# Changing a minibinder against a RelE/ParE family toxin

The target is a type II toxin-antitoxin system RelE/ParE family toxin from Fastidiosibacteraceae.

Target sequence: MRNYKIKKFASESKHISDADLKETLNYFASLDDLGKQRYSLGGSLYKLKVATDNKGKSGSSRTIIVFSDGVVCYWVHCFKKNEKENFTKRELVDFKKLSSILLSLSDSDVQTLIADKKLFEVI

Starting binder sequence: MKYSAVYLIAMDVLTALGPKYMRIGGKPTAQQRKIALDAADLLRDFAEEYGSKEAEDLADKYEKRLQ

Predicted starting complex, target first:
């Protein structure tokens, strides 16, 4: 499954290693449909908690992903627990529009975004 | 006042991909056109909500050239 982080997510998530992102995604992807649905924001959007251990100071970050099972994950937004707990209906509509755009990108489009440093592969 | 991450990503999509979709001598595919116009729609929503001239101008540019 292809795994990317958007430029803004990369700047928001400097405290999160790619290994922690992959571990969270692997756990989430292993859930059955009912298990995944518990994290759903509607559409292909999910809200996940990513656990981190930064020099003995454990914590978690809230993340928004666009996810198509077996195909691709885009990490779109990262925020702290107390920064933004809930999205408005308008914000969710906008995130759903974004998810449609991201899931429509061709492989060539993805490579263009990577070359222009707008998208980064999670390794 | 606060910019949504969605609008910043929509701007990145248009600035990186828009020139590719409007290349001289070719037509964008239906999917490329949809991607660019959907991103422009997000920027127009942002401009209406927050009064952003930059977002409005970028949306206008792609709507005029790809409609």
């Amino acid at each position: 499954m292809r795994n990317y982080k958007i430029k803004k997510f990369a700047s928001e998530s400097k405290h999160i290693s790619d290994a922690d992102l992959k571990e969270t995604l692997n756990y989430f992807a292993s859930l059955d449909d009912l298990g995944k649905q518990r994290y759903s924001l509607g559409g292909s959007l999910y809200k996940l908690k990513v656990a981190t251990d930064n020099k003995g100071k454990s914590g978690s970050s809230r993340t928004i992903i666009v996810f198509s099972d077996g195909v691709v994950c885009y990490w779109v937004h990262c925020f702290k627990k107390n920064e933004k707990e809930n999205f408005t209906k308008r914000e969710l509509v906008d995130f759903k529009k974004l998810s449609s755009i991201l899931l429509s990108l061709s492989d060539s489009d993805v490579q263009t975004l990577i070359a222009d440093k707008k998208l980064f592969e999670v390794i | 006042m606060k910019y949504s991450a969605v609008y910043l990503i929509a701007m990145d999509v248009l600035t990186a991909l828009g020139p590719k979709y409007m290349r001289i001598g070719g037509k964008p595919t239906a999917q490329q056109r949809k991607i660019a116009l959907d991103a422009a729609d997000l920027l127009r929503d942002f401009a209406e909500e927050y009064g952003s001239k930059e977002a409005e101008d970028l949306a206008d540019k792609y709507e005029k050239r790809l409609q």

All structures and effects on binding here are computed, so they are presumably sensible estimates but are not measurements.

## L42H

Problem: What happens when L42H puts histidine in the binder's second helix?

Solution: The variant is predicted to bind much more weakly, so the starting design remains the running best. Leu42 lies against the target's Asp94 and Lys97, whereas His42 hydrogen-bonds to target Ser100 and touches Ile101. Binder Asp41 also loses its salt bridge to target Lys97. The polar ring's new contacts seem a poor trade for those around that lysine.

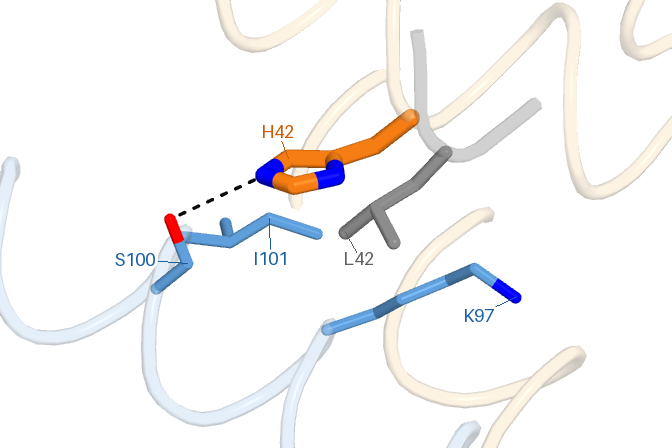
L42H, with the old binder overlaid on the new pose, the old side chain gray, the new one orange, and target Lys97, Ser100 and Ile101 blue. The close-ups each come from a single predicted structure, whose polar contacts are dashed; only those that persist from model to model count as bonds in the text.

## I35V

Problem: I35V shortens a side chain in the second helix. Does it matter?

Solution: Predicted binding is about the same, and the change is not kept. Val35 rests on the target's Ser104 and Leu105 just as Ile35 does, which suggests that isoleucine's extra carbon is dispensable.

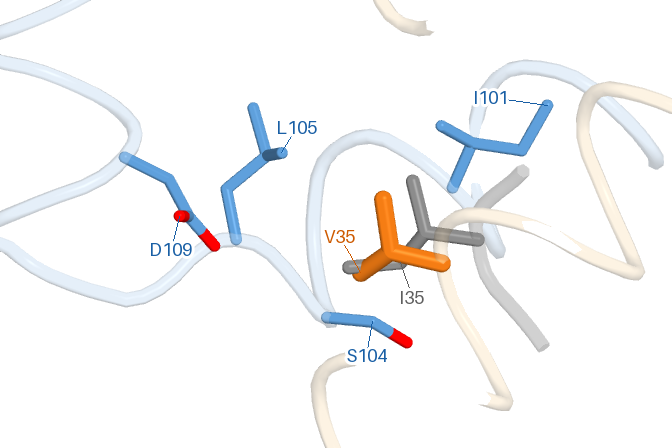
I35V beside target Ile101, Ser104, Leu105 and Asp109.

## I35L

Problem: How does I35L, which moves that side chain's branch point, compare with the running best?

Solution: It is predicted to bind more weakly, and Ile35 stays. Leucine keeps the contacts with target Ser104 and Leu105 and adds Ile101, but binder Asp12 loses its salt bridge to target Lys118. Isoleucine and valine both branch next to the backbone, so that shape may matter more here than extra reach.

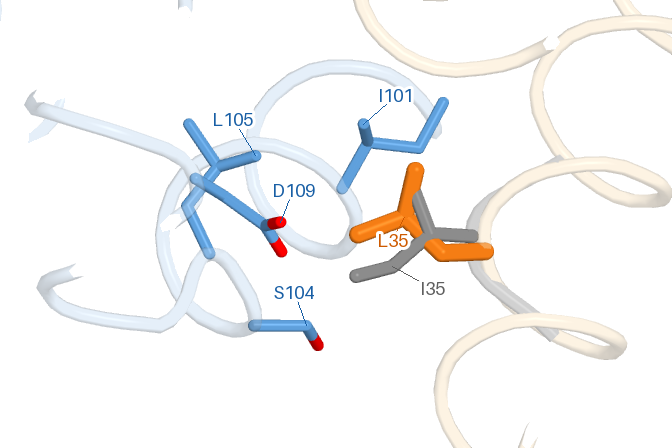
I35L beside target Ile101, Ser104, Leu105 and Asp109.

## L17M

Problem: L17M places an unbranched, flexible side chain in the first helix. What follows?

Solution: Weaker binding is predicted, so Leu17 is retained. Leucine touches the target's Asp109, Thr112 and Leu113, while methionine misses Leu113. The salt bridge from binder Lys20 to target Asp109 also disappears. Leucine's compact shape probably fits this patch better.

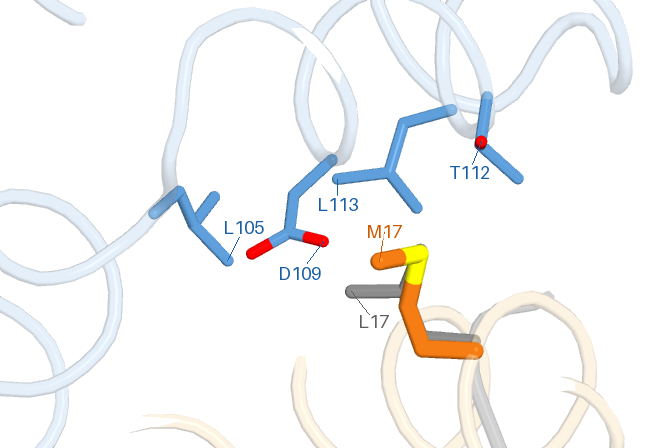
L17M with target Leu105, Asp109, Thr112 and Leu113.

## A10I

Problem: What does a larger hydrophobic residue in the first helix, A10I, do?

Solution: This variant is predicted to bind more tightly and becomes the running best. Ala10 has no lasting contact with the target, but Ile10 reaches its Ile101. Binder Val13 now meets target Leu113, and binder Phe46 meets target Asp94. Isoleucine likely fills a space that alanine leaves open, burying nonpolar surface.

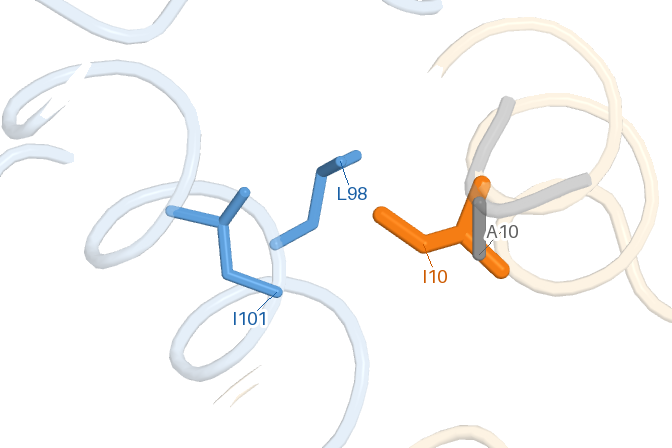
A10I with target Leu98 and Ile101.

## K20L

Problem: With A10I in place, K20L removes a positive charge from the first helix. How does binding respond?

Solution: The variant is predicted to bind more weakly and is set aside. Lys20 hydrogen-bonds to the target's Ser108 and forms a salt bridge with Asp109. Leucine can do neither, and instead lies against target Asp109, Thr112 and Leu113. That packing apparently cannot replace a charged partner for the aspartate.

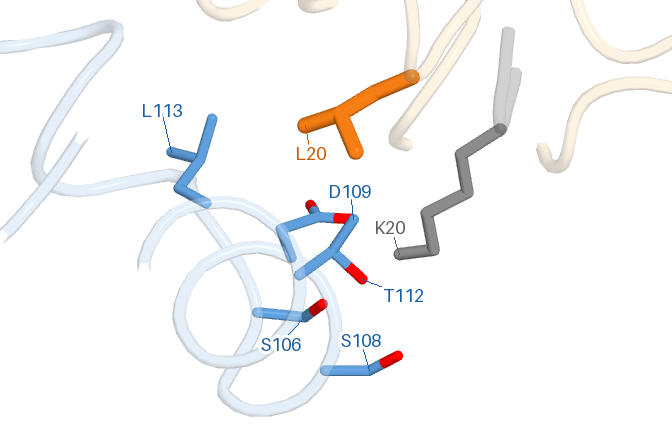
K20L among target Ser108, Asp109, Thr112 and Leu113.

## I9S

Problem: What is the effect of I9S, a small polar replacement in the first helix?

Solution: Much weaker binding is predicted, and the running best keeps Ile9. Isoleucine nestles among the target's Ile6, Lys8, Val76 and Leu98, while serine only grazes Ile6 and Lys8. Binder Ile10 also loses touch with target Ile101. Serine probably offers too little nonpolar bulk for this largely hydrophobic site.

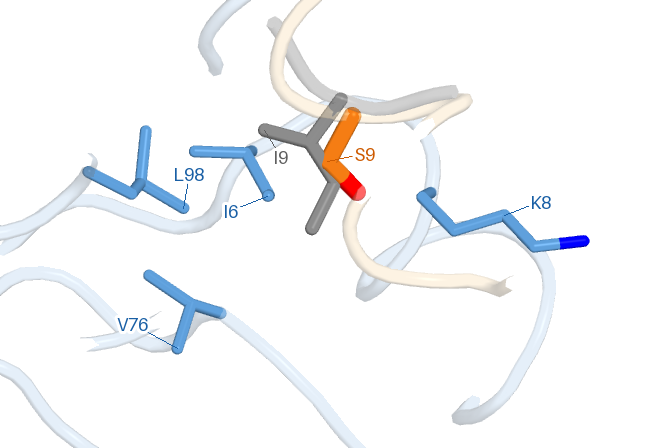
I9S among target Ile6, Lys8, Val76 and Leu98.

## R65K

Problem: R65K exchanges one basic residue for another in the third helix. What is expected?

Solution: Predicted binding is essentially unchanged, and Arg65 stays. Neither side chain holds a contact with the target, which may explain the indifference, although some contacts rearrange elsewhere.

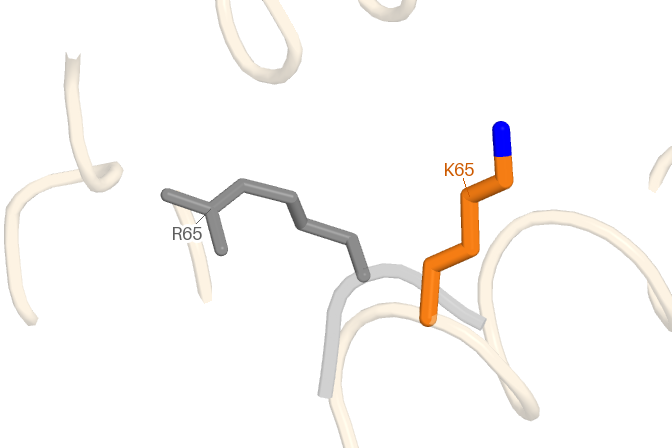
R65K, with the old binder overlaid on the new pose and no target residue near enough to draw.

## Q31E

Problem: Q31E turns an amide in the second helix into an acid. How does the variant fare?

Solution: It is predicted to bind far more weakly and is not carried forward. Gln31 touches the target's Ser104 and hydrogen-bonds to its backbone, whereas Glu31 finds no stable partner. Glutamine can donate a hydrogen bond and charged glutamate cannot, a plausible cause of the loss despite their similar shapes.

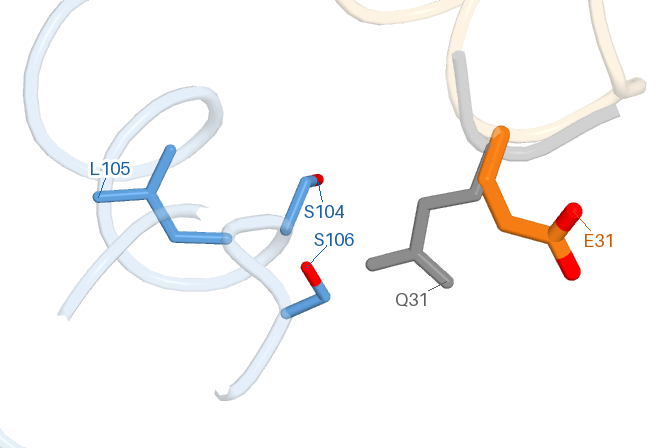
Q31E near target Ser104, Leu105 and Ser106.

## A5N

Problem: What comes of A5N, which adds an amide early in the first helix?

Solution: The variant is predicted to bind much more tightly, making A5N/A10I the running best. Ala5 touches only the target's His77. Asn5 sits against target Lys8 and His77 and hydrogen-bonds to Glu12, His77 and the backbone of Val76. Elsewhere, binder Asp12 gains a salt bridge to target Lys7, and binder Ala39 meets target Ile101. A short amide, able to both donate and accept hydrogen bonds, appears well matched to this polar site.

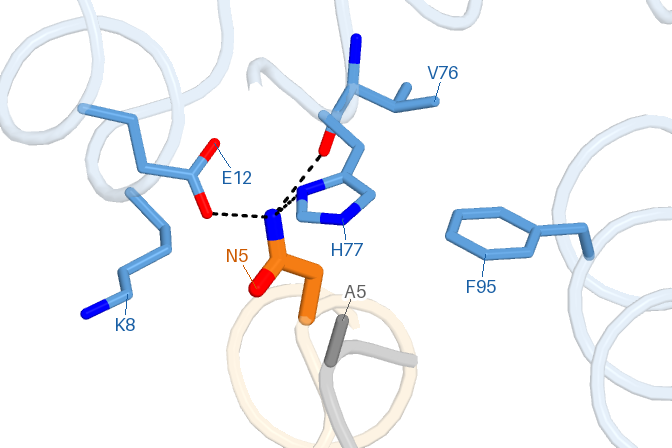
A5N among target Lys8, Glu12, Val76 and His77.

## N5Q

Problem: N5Q lengthens that amide side chain by one carbon. What results?

Solution: Binding is predicted to be much weaker, so Asn5 stays. Gln5 hydrogen-bonds to the target's Lys8 and touches His77 and Glu83, but gives up asparagine's hydrogen bonds to Glu12, Val76 and His77. The binder also shifts on the target. The site seems to depend on where the amide sits as well as on its chemistry.

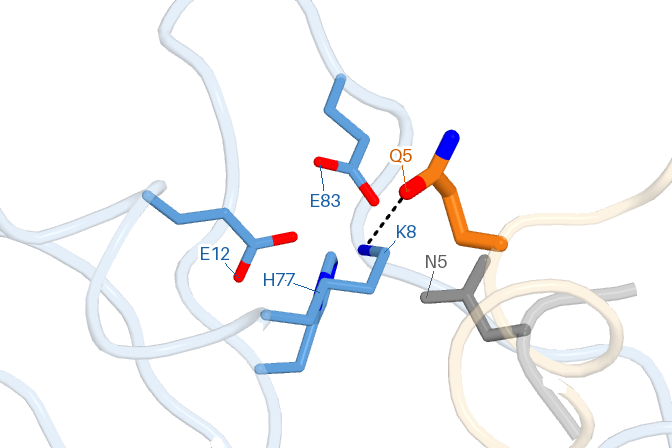
N5Q with target Lys8, Glu12, His77 and Glu83, the old binder overlaid on the new pose.

## V6S

Problem: How does the first helix respond when V6S replaces valine with a smaller, polar residue?

Solution: This variant is predicted to bind much more weakly, and Val6 is retained. Valine contacts the target's Asp94, Phe95 and Leu98. Serine gains a hydrogen bond to Asp94 and touches target Glu91, but lets go of Leu98. Next door, binder Asn5 loses its bonds to target Glu12 and Val76, so valine's packing may also help to position the asparagine.

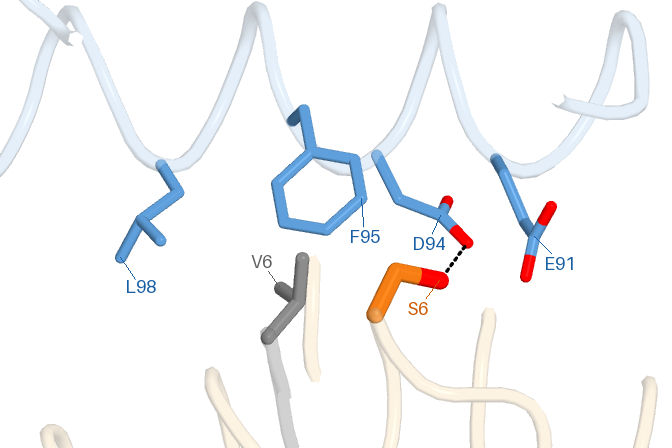
V6S with target Glu91, Asp94, Phe95 and Leu98.

## I9T

Problem: I9T brings a branched side chain with a hydroxyl into the first helix. What does it do?

Solution: Predicted binding holds about level, and the running best keeps Ile9. In this design isoleucine contacts the target's Ile6 and Leu98, and threonine preserves both. Its branch and methyl group probably supply packing that serine lacks, though serine was tried before A5N was present.

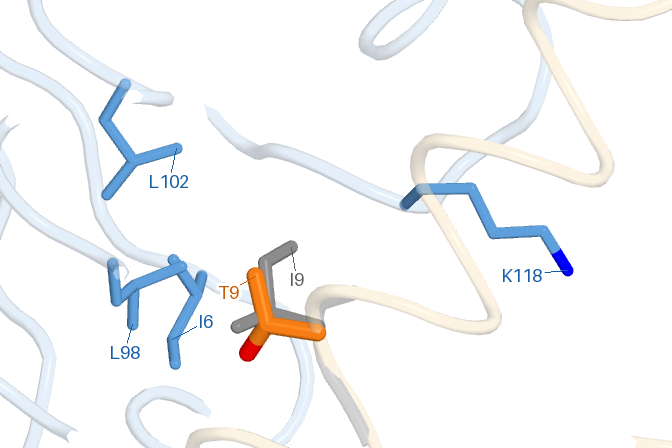
I9T with target Ile6, Leu98, Leu102 and Lys118.

## F46Y

Problem: What happens when F46Y adds a hydroxyl to a ring in the second helix?

Solution: The variant is predicted to bind more weakly, leaving Phe46 in place. Both rings lie against the target's Asp94, and tyrosine adds a hydrogen bond to it. However, binder Asp12 loses its salt bridge to target Lys7, and binder Ala39 parts from target Ile101. The new bond may not repay those losses or the cost of displacing water.

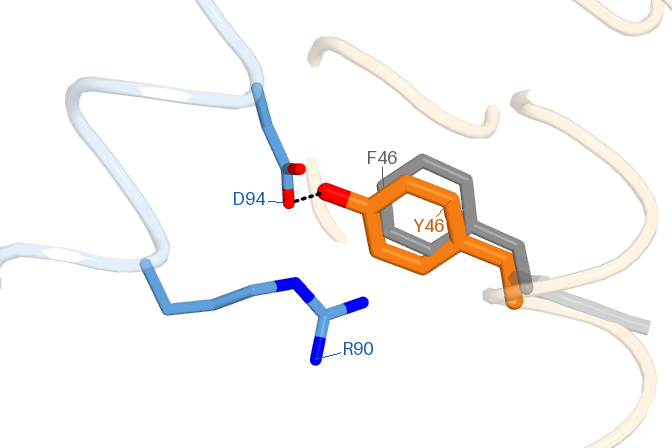
F46Y beside target Arg90 and Asp94.

## A39L

Problem: A39L enlarges a small hydrophobic residue in the second helix. How does it compare?

Solution: Far weaker binding is predicted, and Ala39 stays. Leucine touches only target Ile101, which alanine already reaches. Meanwhile, binder Asn5 loses its hydrogen bond to the backbone of target Val76, and binder Asp12 its salt bridge to target Lys7. Extra bulk in an already filled space may nudge the helices out of their preferred fit.

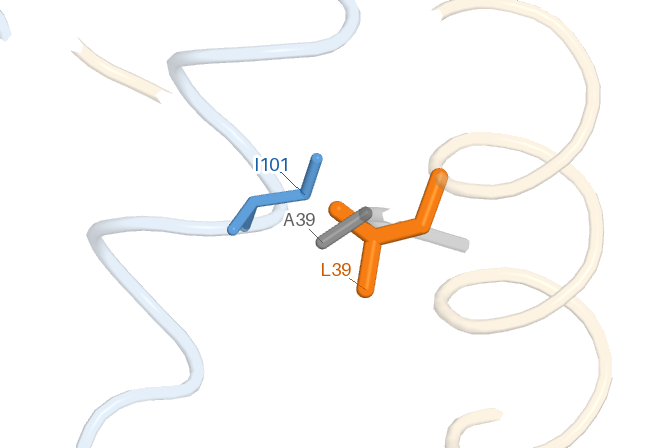
A39L beside target Ile101.

## A16K

Problem: What does A16K, a long, positively charged replacement in the first helix, bring?

Solution: It is predicted to bind much more weakly and is dropped. Ala16 rests against the target's Asp116. Rather than pairing with that acid, Lys16 lies by target Lys7 and Lys118 in a shifted pose, and binder Asn5 loses its bonds to target Glu12 and Val76. Crowding and like-charge repulsion could both contribute.

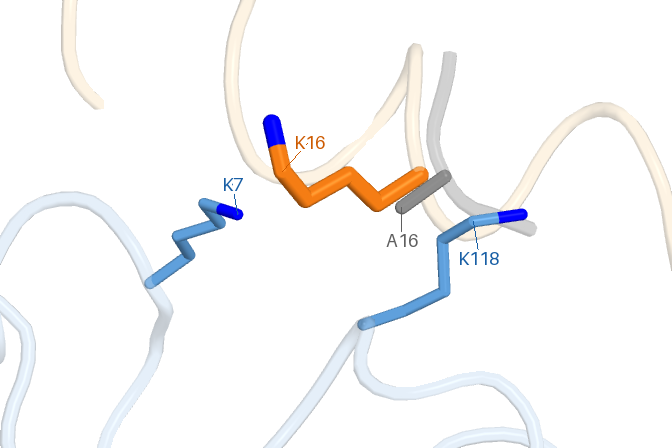
A16K with target Lys7 and Lys118, the old binder overlaid on the new pose.

## I10A

Problem: I10A restores the original alanine in the first helix while Asn5 remains. What is the result?

Solution: The variant is predicted to bind much more weakly, so Ile10 is kept. Isoleucine contacts the target's Leu98 and Ile101, and alanine holds on to neither. Binder Val13 and Ala39 also lose their contacts with target Leu113 and Ile101, respectively. Asn5 evidently does not make the packing at position 10 redundant.

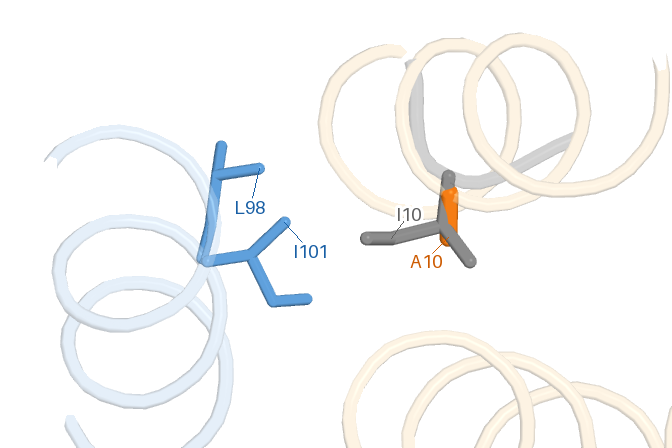
I10A with target Leu98 and Ile101.

## The resulting design

The overall best is A5N/A10I, which has a confidently modelled interface and is predicted to bind much more tightly than the starting design.

Final binder sequence: MKYSNVYLIIMDVLTALGPKYMRIGGKPTAQQRKIALDAADLLRDFAEEYGSKEAEDLADKYEKRLQ

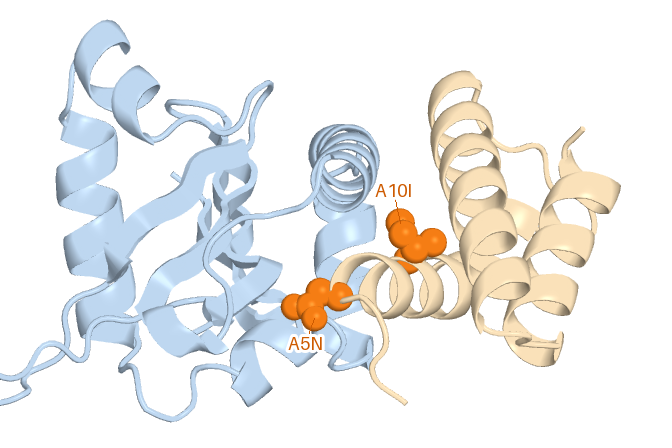
The whole final complex, with the target pale blue, the binder pale orange and the side chains changed by A5N/A10I as orange spheres.

## What this target wants from a binder

The predictions favor a first helix that combines a precise polar fit with hydrophobic packing. At binder position 5 they prefer asparagine, whose amide reaches target Glu12, His77 and the Val76 backbone. Binder Val6, Ile9 and Ile10 cover the nonpolar surface formed by target Ile6, Phe95, Leu98 and Ile101. Branched side chains suit these positions, and threonine is tolerated at 9. Farther along, the predictions favor a small alanine at 16, leucine at 17, and lysine at 20 to pair with target Asp109.

On the second helix, they favor isoleucine or valine at 35, alanine at 39, leucine at 42 and phenylalanine at 46, facing the target stretch from Asp94 to Leu105. Glutamine is preferred to glutamate at 31, although it has no steady target contact in the final model. Position 65, on the third helix, accepts either arginine or lysine.

The predictions argue against serine at 6 or 9, alanine at 10, a longer amide at 5, lysine at 16, and leucine at 20 or 39. They also discourage histidine at 42 and some conservative changes: methionine at 17, leucine at 35 and tyrosine at 46. A new hydrogen bond alone is no sign of tighter predicted binding, as L42H, V6S and F46Y each gain one while disturbing contacts elsewhere.